A lone tyrosine was the only aromatic residue in the binding site of the target, a CPXCG motif-containing cysteine-rich protein. Around it lay a surface formed mostly by strands, where aspartates and glutamates alternated with small hydrophobic patches. The binder was a helical minibinder of 80 residues.

Target sequence: MNELTETIIECPYCGESAEVLINPEDAQQSYIEDCQVCCKPITFVVTEANNGDLSVAVYSENDTY

Starting binder sequence: GSSSSSGVSDEEVRYLISVADEVIEKLENLVGLHPLFAKVYAPLKFLKELLKTDPSETDVLRIKGTIKKYKKVRKKILGQ

The predicted pose of the binder on its target:
Amino acid sequence: MNELTETIIECPYCGESAEVLINPEDAQQSYIEDCQVCCKPITFVVTEANNGDLSVAVYSENDTY
Amino acid sequence: GSSSSSGVSDEEVRYLISVADEVIEKLENLVGLHPLFAKVYAPLKFLKELLKTDPSETDVLRIKGTIKKYKKVRKKILGQ
Repeated sequence: MNELTETIIECPYCGESAEVLINPEDAQQSYIEDCQVCCKPITFVVTEANNGDLSVAVYSENDTY
Repeated sequence: GSSSSSGVSDEEVRYLISVADEVIEKLENLVGLHPLFAKVYAPLKFLKELLKTDPSETDVLRIKGTIKKYKKVRKKILGQ
């Protein structure tokens, strides 16, 4: 069952909170979604822990990750 | 014009515009169902226009990510 996980991130540019969807298919991948407030490209990096939990980190275009 | 040297494939850009058009058409029927569709619809229309006028490598990545978001939202709300 490919269930989506809802999580909250803060835009690295404007600081606004946004709800985002992640799933196991995103694990160990990076992708870009625009902020809904400032329209800047946010880089999402999804990591799967050993127990199967998913984590997401967000970066601006100025960050190195 | 064949003088593009931006490092972005014209073929990929045209493909992404075509995909975006299909998704936008579907979203026009969906935005009234749930706010999440509206949150995908607006940026997708914007990025499609960017690809048509002055595409960059980042713009290509942004629209790919927006299409990916559409698929997730569709799955969450419609179970597809």

All structures and binding outcomes described here were predicted by computer, and none was measured.

The starting binder met the target mainly through its third helix. At one end, binder residues L61 and R62 rested on target I32, and R62 also paired with target D34. Further along, binder lysines 68, 69, 72, 75 and 76 faced a region containing the target's Y31, its leucines L4 and L21, and its acidic E6, D26 and E33. From the second helix, binder K39 reached target Q36. Each design was made from the best sequence so far, called the current lead, and was compared with it.

Predicted affinity for the target after L47R+L61Y+V73N+K76R was sharply reduced. In the lead, binder L47 and V73 had only grazed target D34 and L21, respectively, while L61 lay against target I32 and K76 formed a salt bridge with target E6. The new design could not be placed reliably on the target, so the loss could not be traced to any one change.

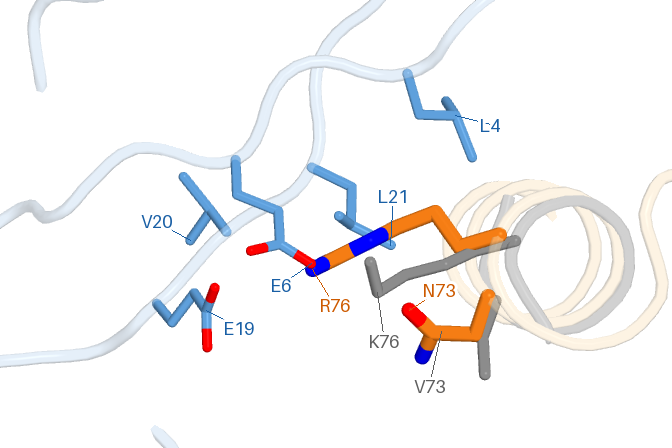
Binder changes K76R and V73N, overlaid on the earlier pose near target L4, E6 and L21, with old side chains in gray, new ones in orange and target residues in blue. These views use one predicted model apiece and draw its polar contacts as dashes; only those that persist from model to model count as bonds in the text.

With K75A, the binder likely ranked alongside the current lead. The lysine, late in the third helix, had hydrogen-bonded to the backbone of target N2 and leaned on target L4, whereas alanine only brushed L4. The lysine's contacts therefore seemed dispensable, although removing them brought no advantage and the change was not kept.

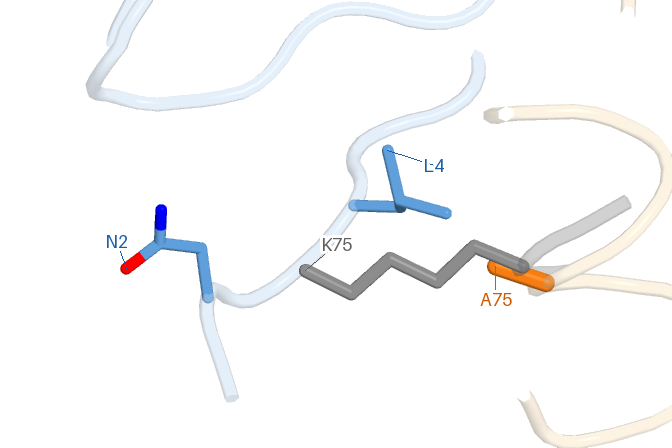
Binder change K75A beside target N2 and L4.

Given K39N, the binder was expected to bind the target no differently. Asparagine at this second-helix position stayed against target Q36 but lost the hydrogen bond that lysine had made to it. That bond was apparently worth little, as is common when water can satisfy both partners. The lead retained K39.

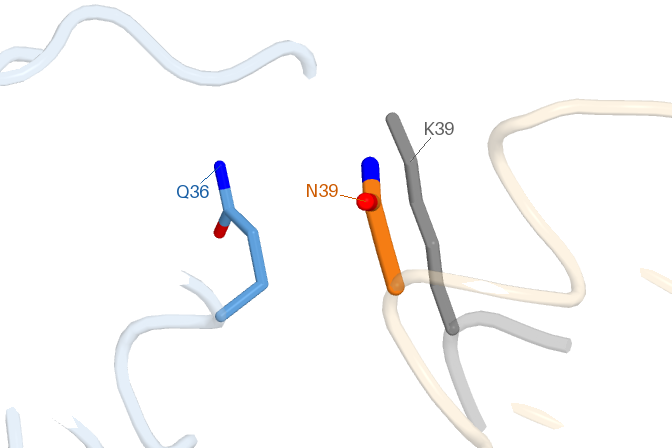
Binder change K39N beside target Q36.

The K72R change was predicted to leave the binder less able to bind the target. K72 had been richly connected, lying against target L4 and L21, pairing with D26, and donating hydrogen bonds to Y31 and the L21 backbone. Arginine preserved most of this and added a salt bridge to target E33. However, it touched Y31 without hydrogen-bonding to it, and binder K68 lost its own contact with that ring. The compact amino group of lysine may have fitted this crowded spot better than a broad guanidinium group.

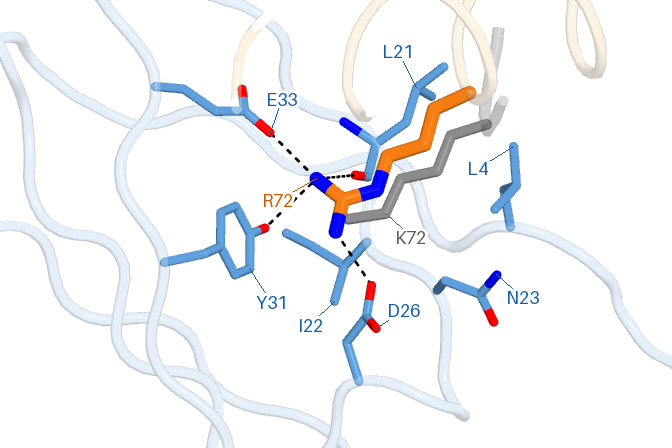
Binder change K72R among target L4, L21, D26, Y31 and E33.

Computed affinity after R62V fell steeply. The arginine had stretched across target I32 and P41, formed a salt bridge with D34 and hydrogen-bonded to the backbone of C39. With valine, no dependable binding arrangement emerged. A short, uncharged side chain could supply neither the reach nor the polar bonds, which suggested that R62 anchored this end of the helix.

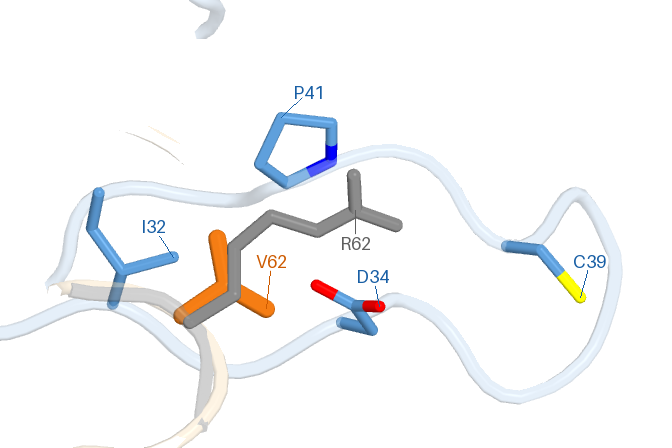
Binder change R62V, overlaid on the earlier pose near target I32, D34, C39 and P41.

With K68Y, the design was predicted to bind about as well as the current lead. Lysine had paired with target D26, hydrogen-bonded to Q29 and touched Y31. Tyrosine instead lay against target D26 and hydrogen-bonded to both it and N23. Elsewhere, binder F46 gained contact with target C39, and binder L47 and R62 settled against target D34, but K72 lost its salt bridge to D26. Gains and losses appeared to cancel, and the change was not adopted.

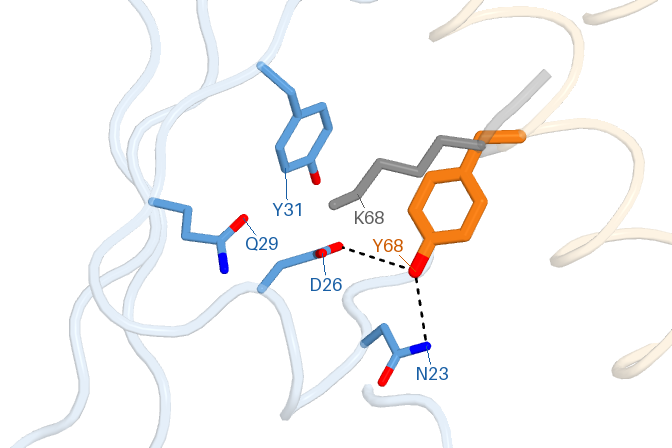
Binder change K68Y among target N23, D26, Q29 and Y31.

A binder given L61V was expected to bind the target worse. Both side chains contacted target I32. Binder F46 and L47 gained contacts with target C39 and D34, respectively, while binder K68 came away from target Y31. These shifts did not clearly explain the result, but valine is shorter than leucine and less favorable in a helix, and either property could have mattered.

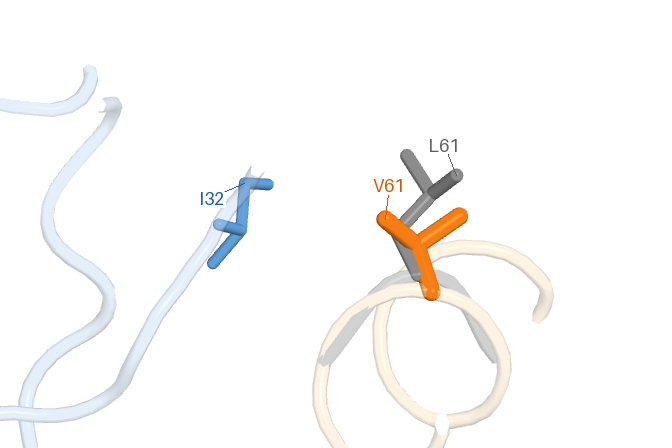
Binder change L61V beside target I32.

The K39L variant was modelled as less able to bind the target. Leucine made no lasting contact with target Q36 or any other target residue. Binder L61 drew closer to target residues 30 to 32, but the salt bridges from binder R62 to target D34 and from binder K72 to target D26 disappeared. Since asparagine had been tolerated, position 39 seemed to prefer a polar side chain without requiring a charge.

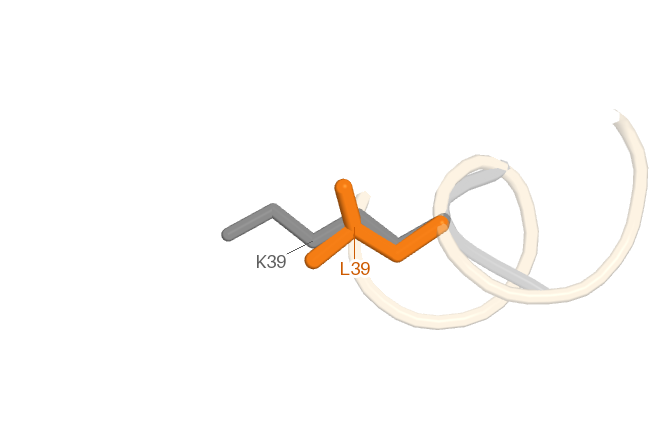
Binder change K39L, with the old binder overlaid on the new pose and no target residue near enough to draw.

Predicted affinity after L47Y+G65R+K69Y+K72F was greatly reduced, and the design had no trustworthy position on the target. Binder G65 had sat just within reach of target I32 and E33, where arginine may have lacked room. The two lysine changes also removed positive charge from opposite an acidic surface, and phenylalanine could make none of the polar bonds of K72. Any of these, or the larger residue at position 47, could have contributed.

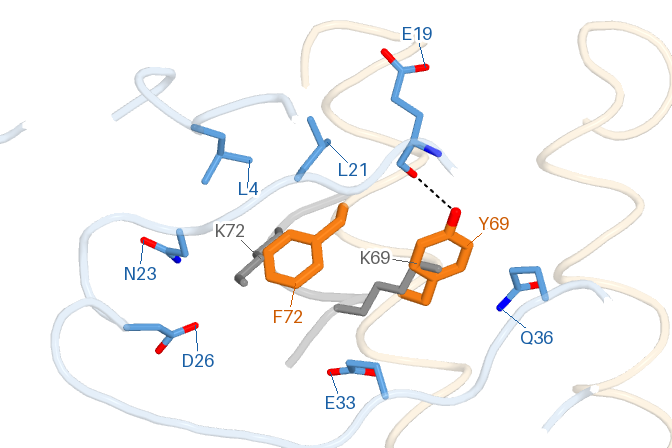
Binder changes K72F and K69Y near target L4, L21, D26 and E33.

With V23I+K39N+P43R+K75L, the binder likely ranked above the current lead, and all four changes were carried forward. Proline 43, in the second helix, had made no stable contact, but arginine there lay against target D34 and C39 and formed a salt bridge with D34. That aspartate now had both binder R43 and R62 as partners. Binder L75 rested on target N2 and L4 without the former hydrogen bond, N39 only skimmed target Q36, and position 23 in the first helix remained outside the interface. The new arginine was a plausible source of the gain, although this design did not isolate it.

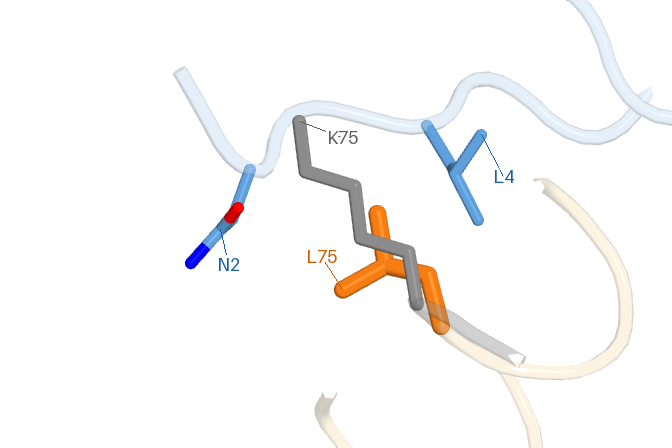
Binder change K75L beside target N2 and L4.

Given R62M, the new lead was expected to bind far worse. Methionine kept the contact with target I32 but lost P41 and the salt bridge to D34. The binder shifted, bringing its L61 closer to target residues 30 to 32, while R43 no longer nestled against target D34 and C39, and K69 left target E33. A long hydrophobic side chain thus appeared insufficient at position 62, even with a second arginine nearby.

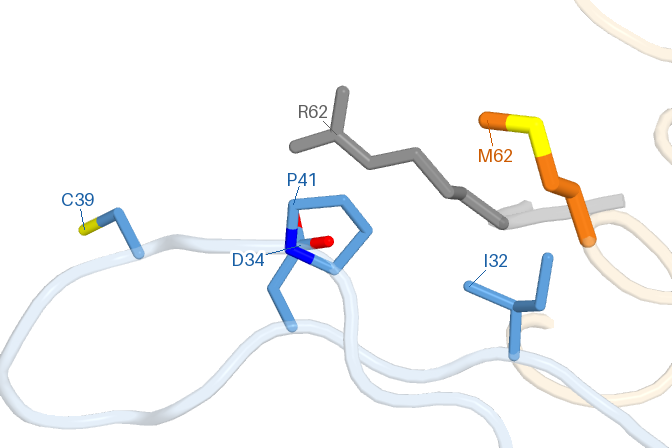
Binder change R62M near target I32, D34, C39 and P41.

The R43K change was predicted to leave the binder less able to hold the target. Lysine still formed the salt bridge with target D34, but lacked arginine's close fit against D34 and C39. Binder R62 also lost contact with target P41, as did binder K76 with target L21. Because the charge was unchanged, the result suggested that the size and flat shape of the guanidinium group mattered too.

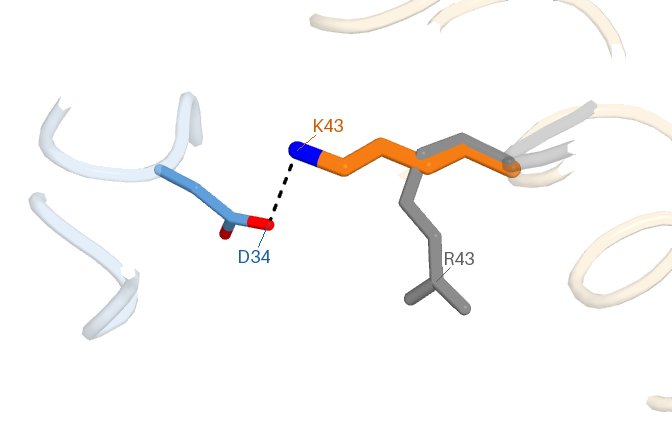
Binder change R43K beside target D34, with the old binder overlaid on the new pose.

Computed affinity after S4N improved, and this design became the current lead. Binder position 4 lay in the loop at the amino terminus, where neither serine nor asparagine touched the target consistently. The contacts offered no explanation for the gain.

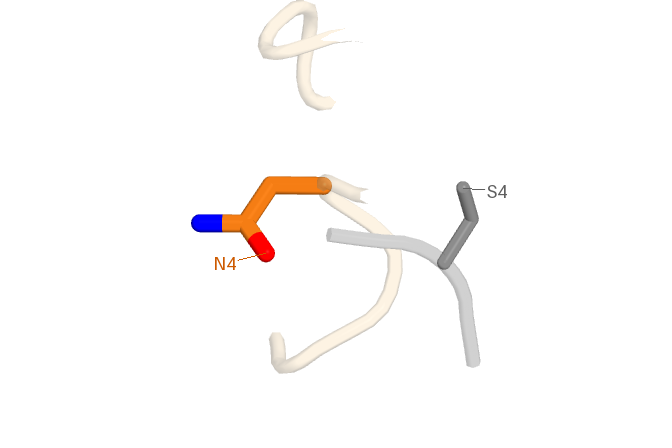
Binder change S4N, with the old binder overlaid on the new pose and no target residue within drawing range.

With N39M+K69R+L75F+K76H, the binder likely ranked far below the current lead. Several local contacts looked favorable: binder M39 lay against target Q36, R69 added a salt bridge to target E33, and F75 reached target M1 as well as L4. Binder H76, however, kept only the contact with target L21 and gave up the salt bridge to E6, consistent with histidine being shorter and mostly uncharged. That loss was one possible cause among four simultaneous changes. As with K72R, a new salt bridge did not ensure a better prediction.

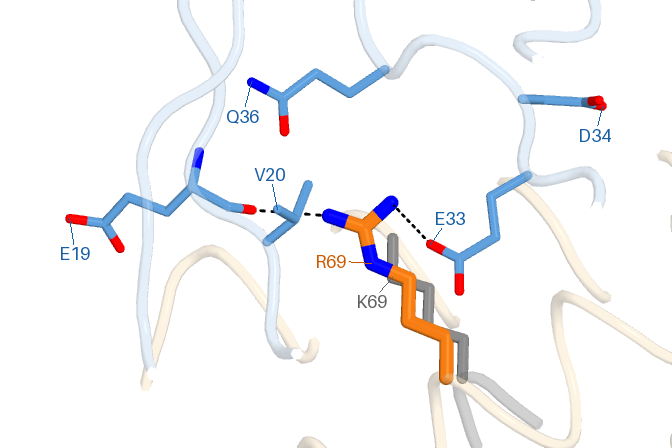
Binder change K69R near target E19, E33, D34 and Q36.

A binder given V31K was expected to bind much as before. This first-helix position had no persistent contact with the target as either valine or lysine. Extra positive charge away from the interface apparently did little, even against an acidic target, and the lead kept its valine.

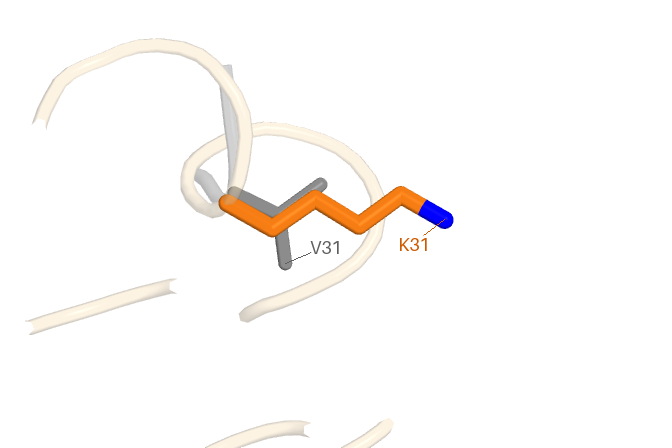
Binder change V31K, with no target residue close enough to show.

The R62E variant was predicted to be far less able to bind, and no credible complex was obtained. In the lead, arginine had engaged target I32, P41, D34 and the C39 backbone. Glutamate in its place would have set a negative charge beside D34 and could not have donated the backbone hydrogen bond. Together with the valine and methionine results, this pointed to a need for both reach and a positively charged tip.

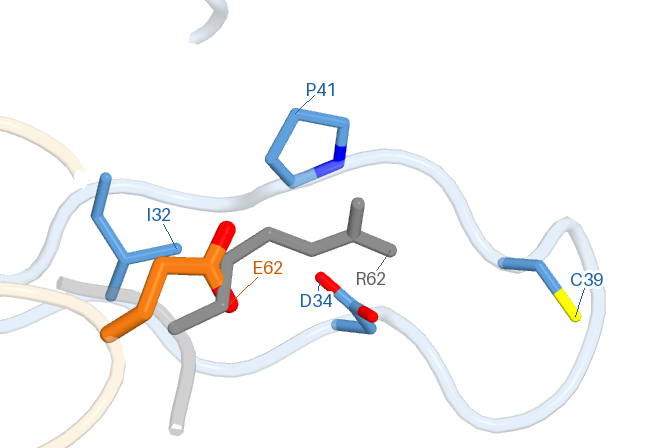
Binder change R62E near target I32, D34, C39 and P41.

Modelled affinity after S2G improved, and the change joined the current lead. Like position 4, binder position 2 belonged to the terminal loop and had no lasting target contact before or after. Glycine allows a more flexible backbone, but nothing at the interface accounted for the result.

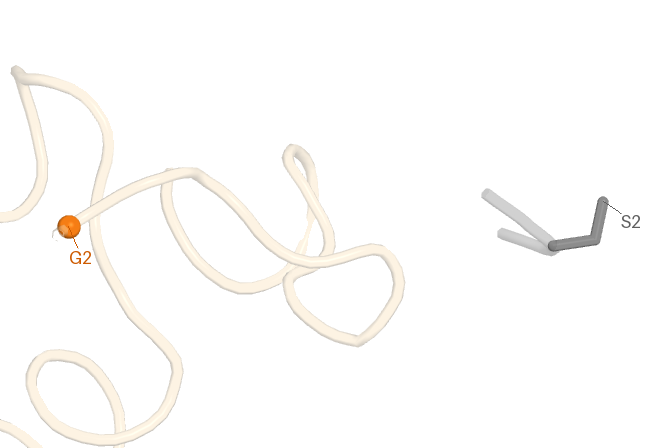
Binder change S2G, with the old binder overlaid on the new pose and no target residue nearby.

With L61I+K69H+K72H+K76F, the design was predicted to rank far below the current lead and could not be positioned with any certainty. Three binder lysines were removed together: K69 from beside target E33, K72 from its network with target L21, D26 and Y31, and K76 from its pairing with target E6. Lost charge complementarity was a reasonable inference, although the isoleucine opposite target I32 might also have played a part.

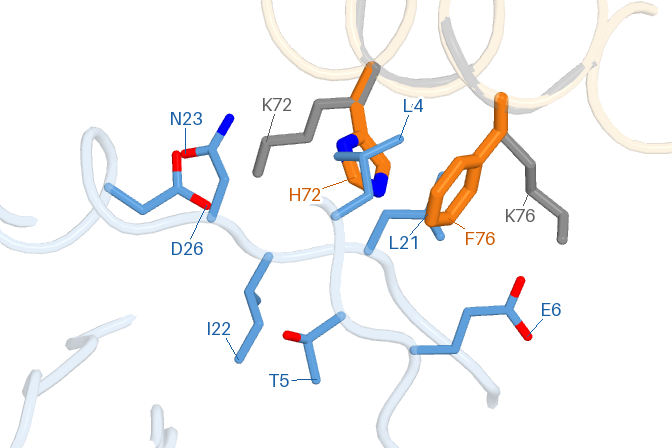
Binder changes K72H and K76F, overlaid on the earlier pose near target L4, E6, L21 and D26.

Given R43H, the binder was expected to bind the target worse. Histidine touched target D34 and hydrogen-bonded to it, but lost the salt bridge and the contact with C39. A closer fit of binder R62 against D34 and a new salt bridge from binder K69 to target E33 did not compensate. Lysine had preserved the charge at position 43 and histidine part of the packing, so arginine's advantage probably lay in providing both.

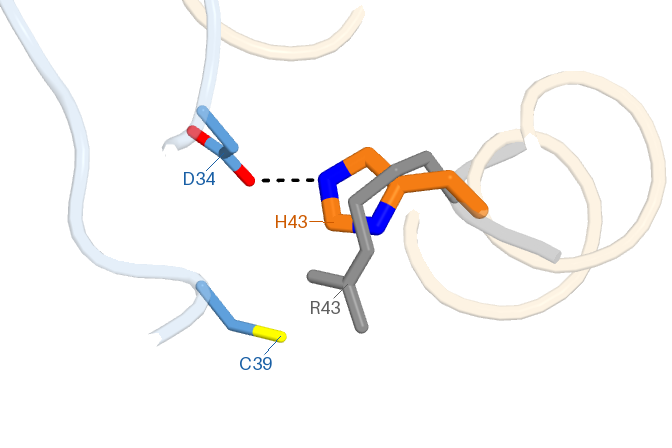
Binder change R43H beside target D34 and C39.

The best design overall carried S2G+S4N+V23I+K39N+P43R+K75L. It was predicted to bind far better than the starting binder, and its interface was modelled with confidence.

Final binder sequence: GGSNSSGVSDEEVRYLISVADEIIEKLENLVGLHPLFANVYARLKFLKELLKTDPSETDVLRIKGTIKKYKKVRLKILGQ

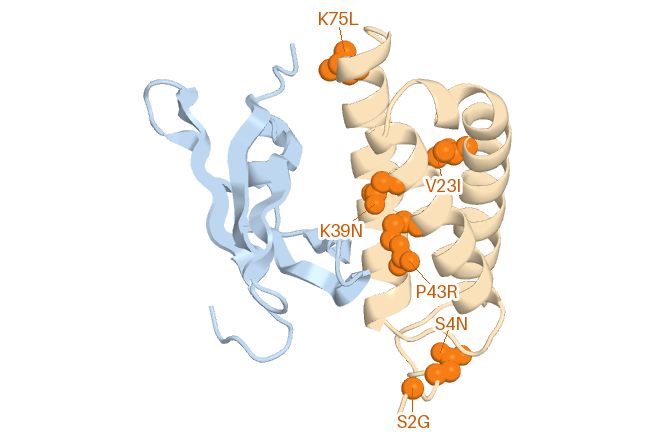
The whole final complex, with the target in pale blue, the binder in pale orange and the side chains that differ from the start as orange spheres.

Taken together, the predictions favored a binder that laid long, positively charged side chains across this target's hydrophobic patches and ended them at its carboxylates. The clearest preference was for arginine at binder positions 62 and 43, both directed at target D34 and C39, with binder T58 and R62 resting on target P41. Leucine was preferred to valine at binder position 61, opposite target I32. Lysine was preferred to arginine at position 72, among target L21, D26 and Y31. Binder K69 and K76, facing target E33 and E6, seemed worth retaining, although they were only ever changed in combination.

There was more freedom at binder position 68, which accepted tyrosine, at 75, which accepted alanine and ended as leucine, and at 39, which accepted lysine or asparagine. Glycine at position 2 and asparagine at 4 were favored for no visible reason. The predictions argued against neutralizing or reversing the charge at 62, exchanging arginine for lysine or histidine at 43, placing leucine at 39, or replacing several of the third helix's contact residues at once.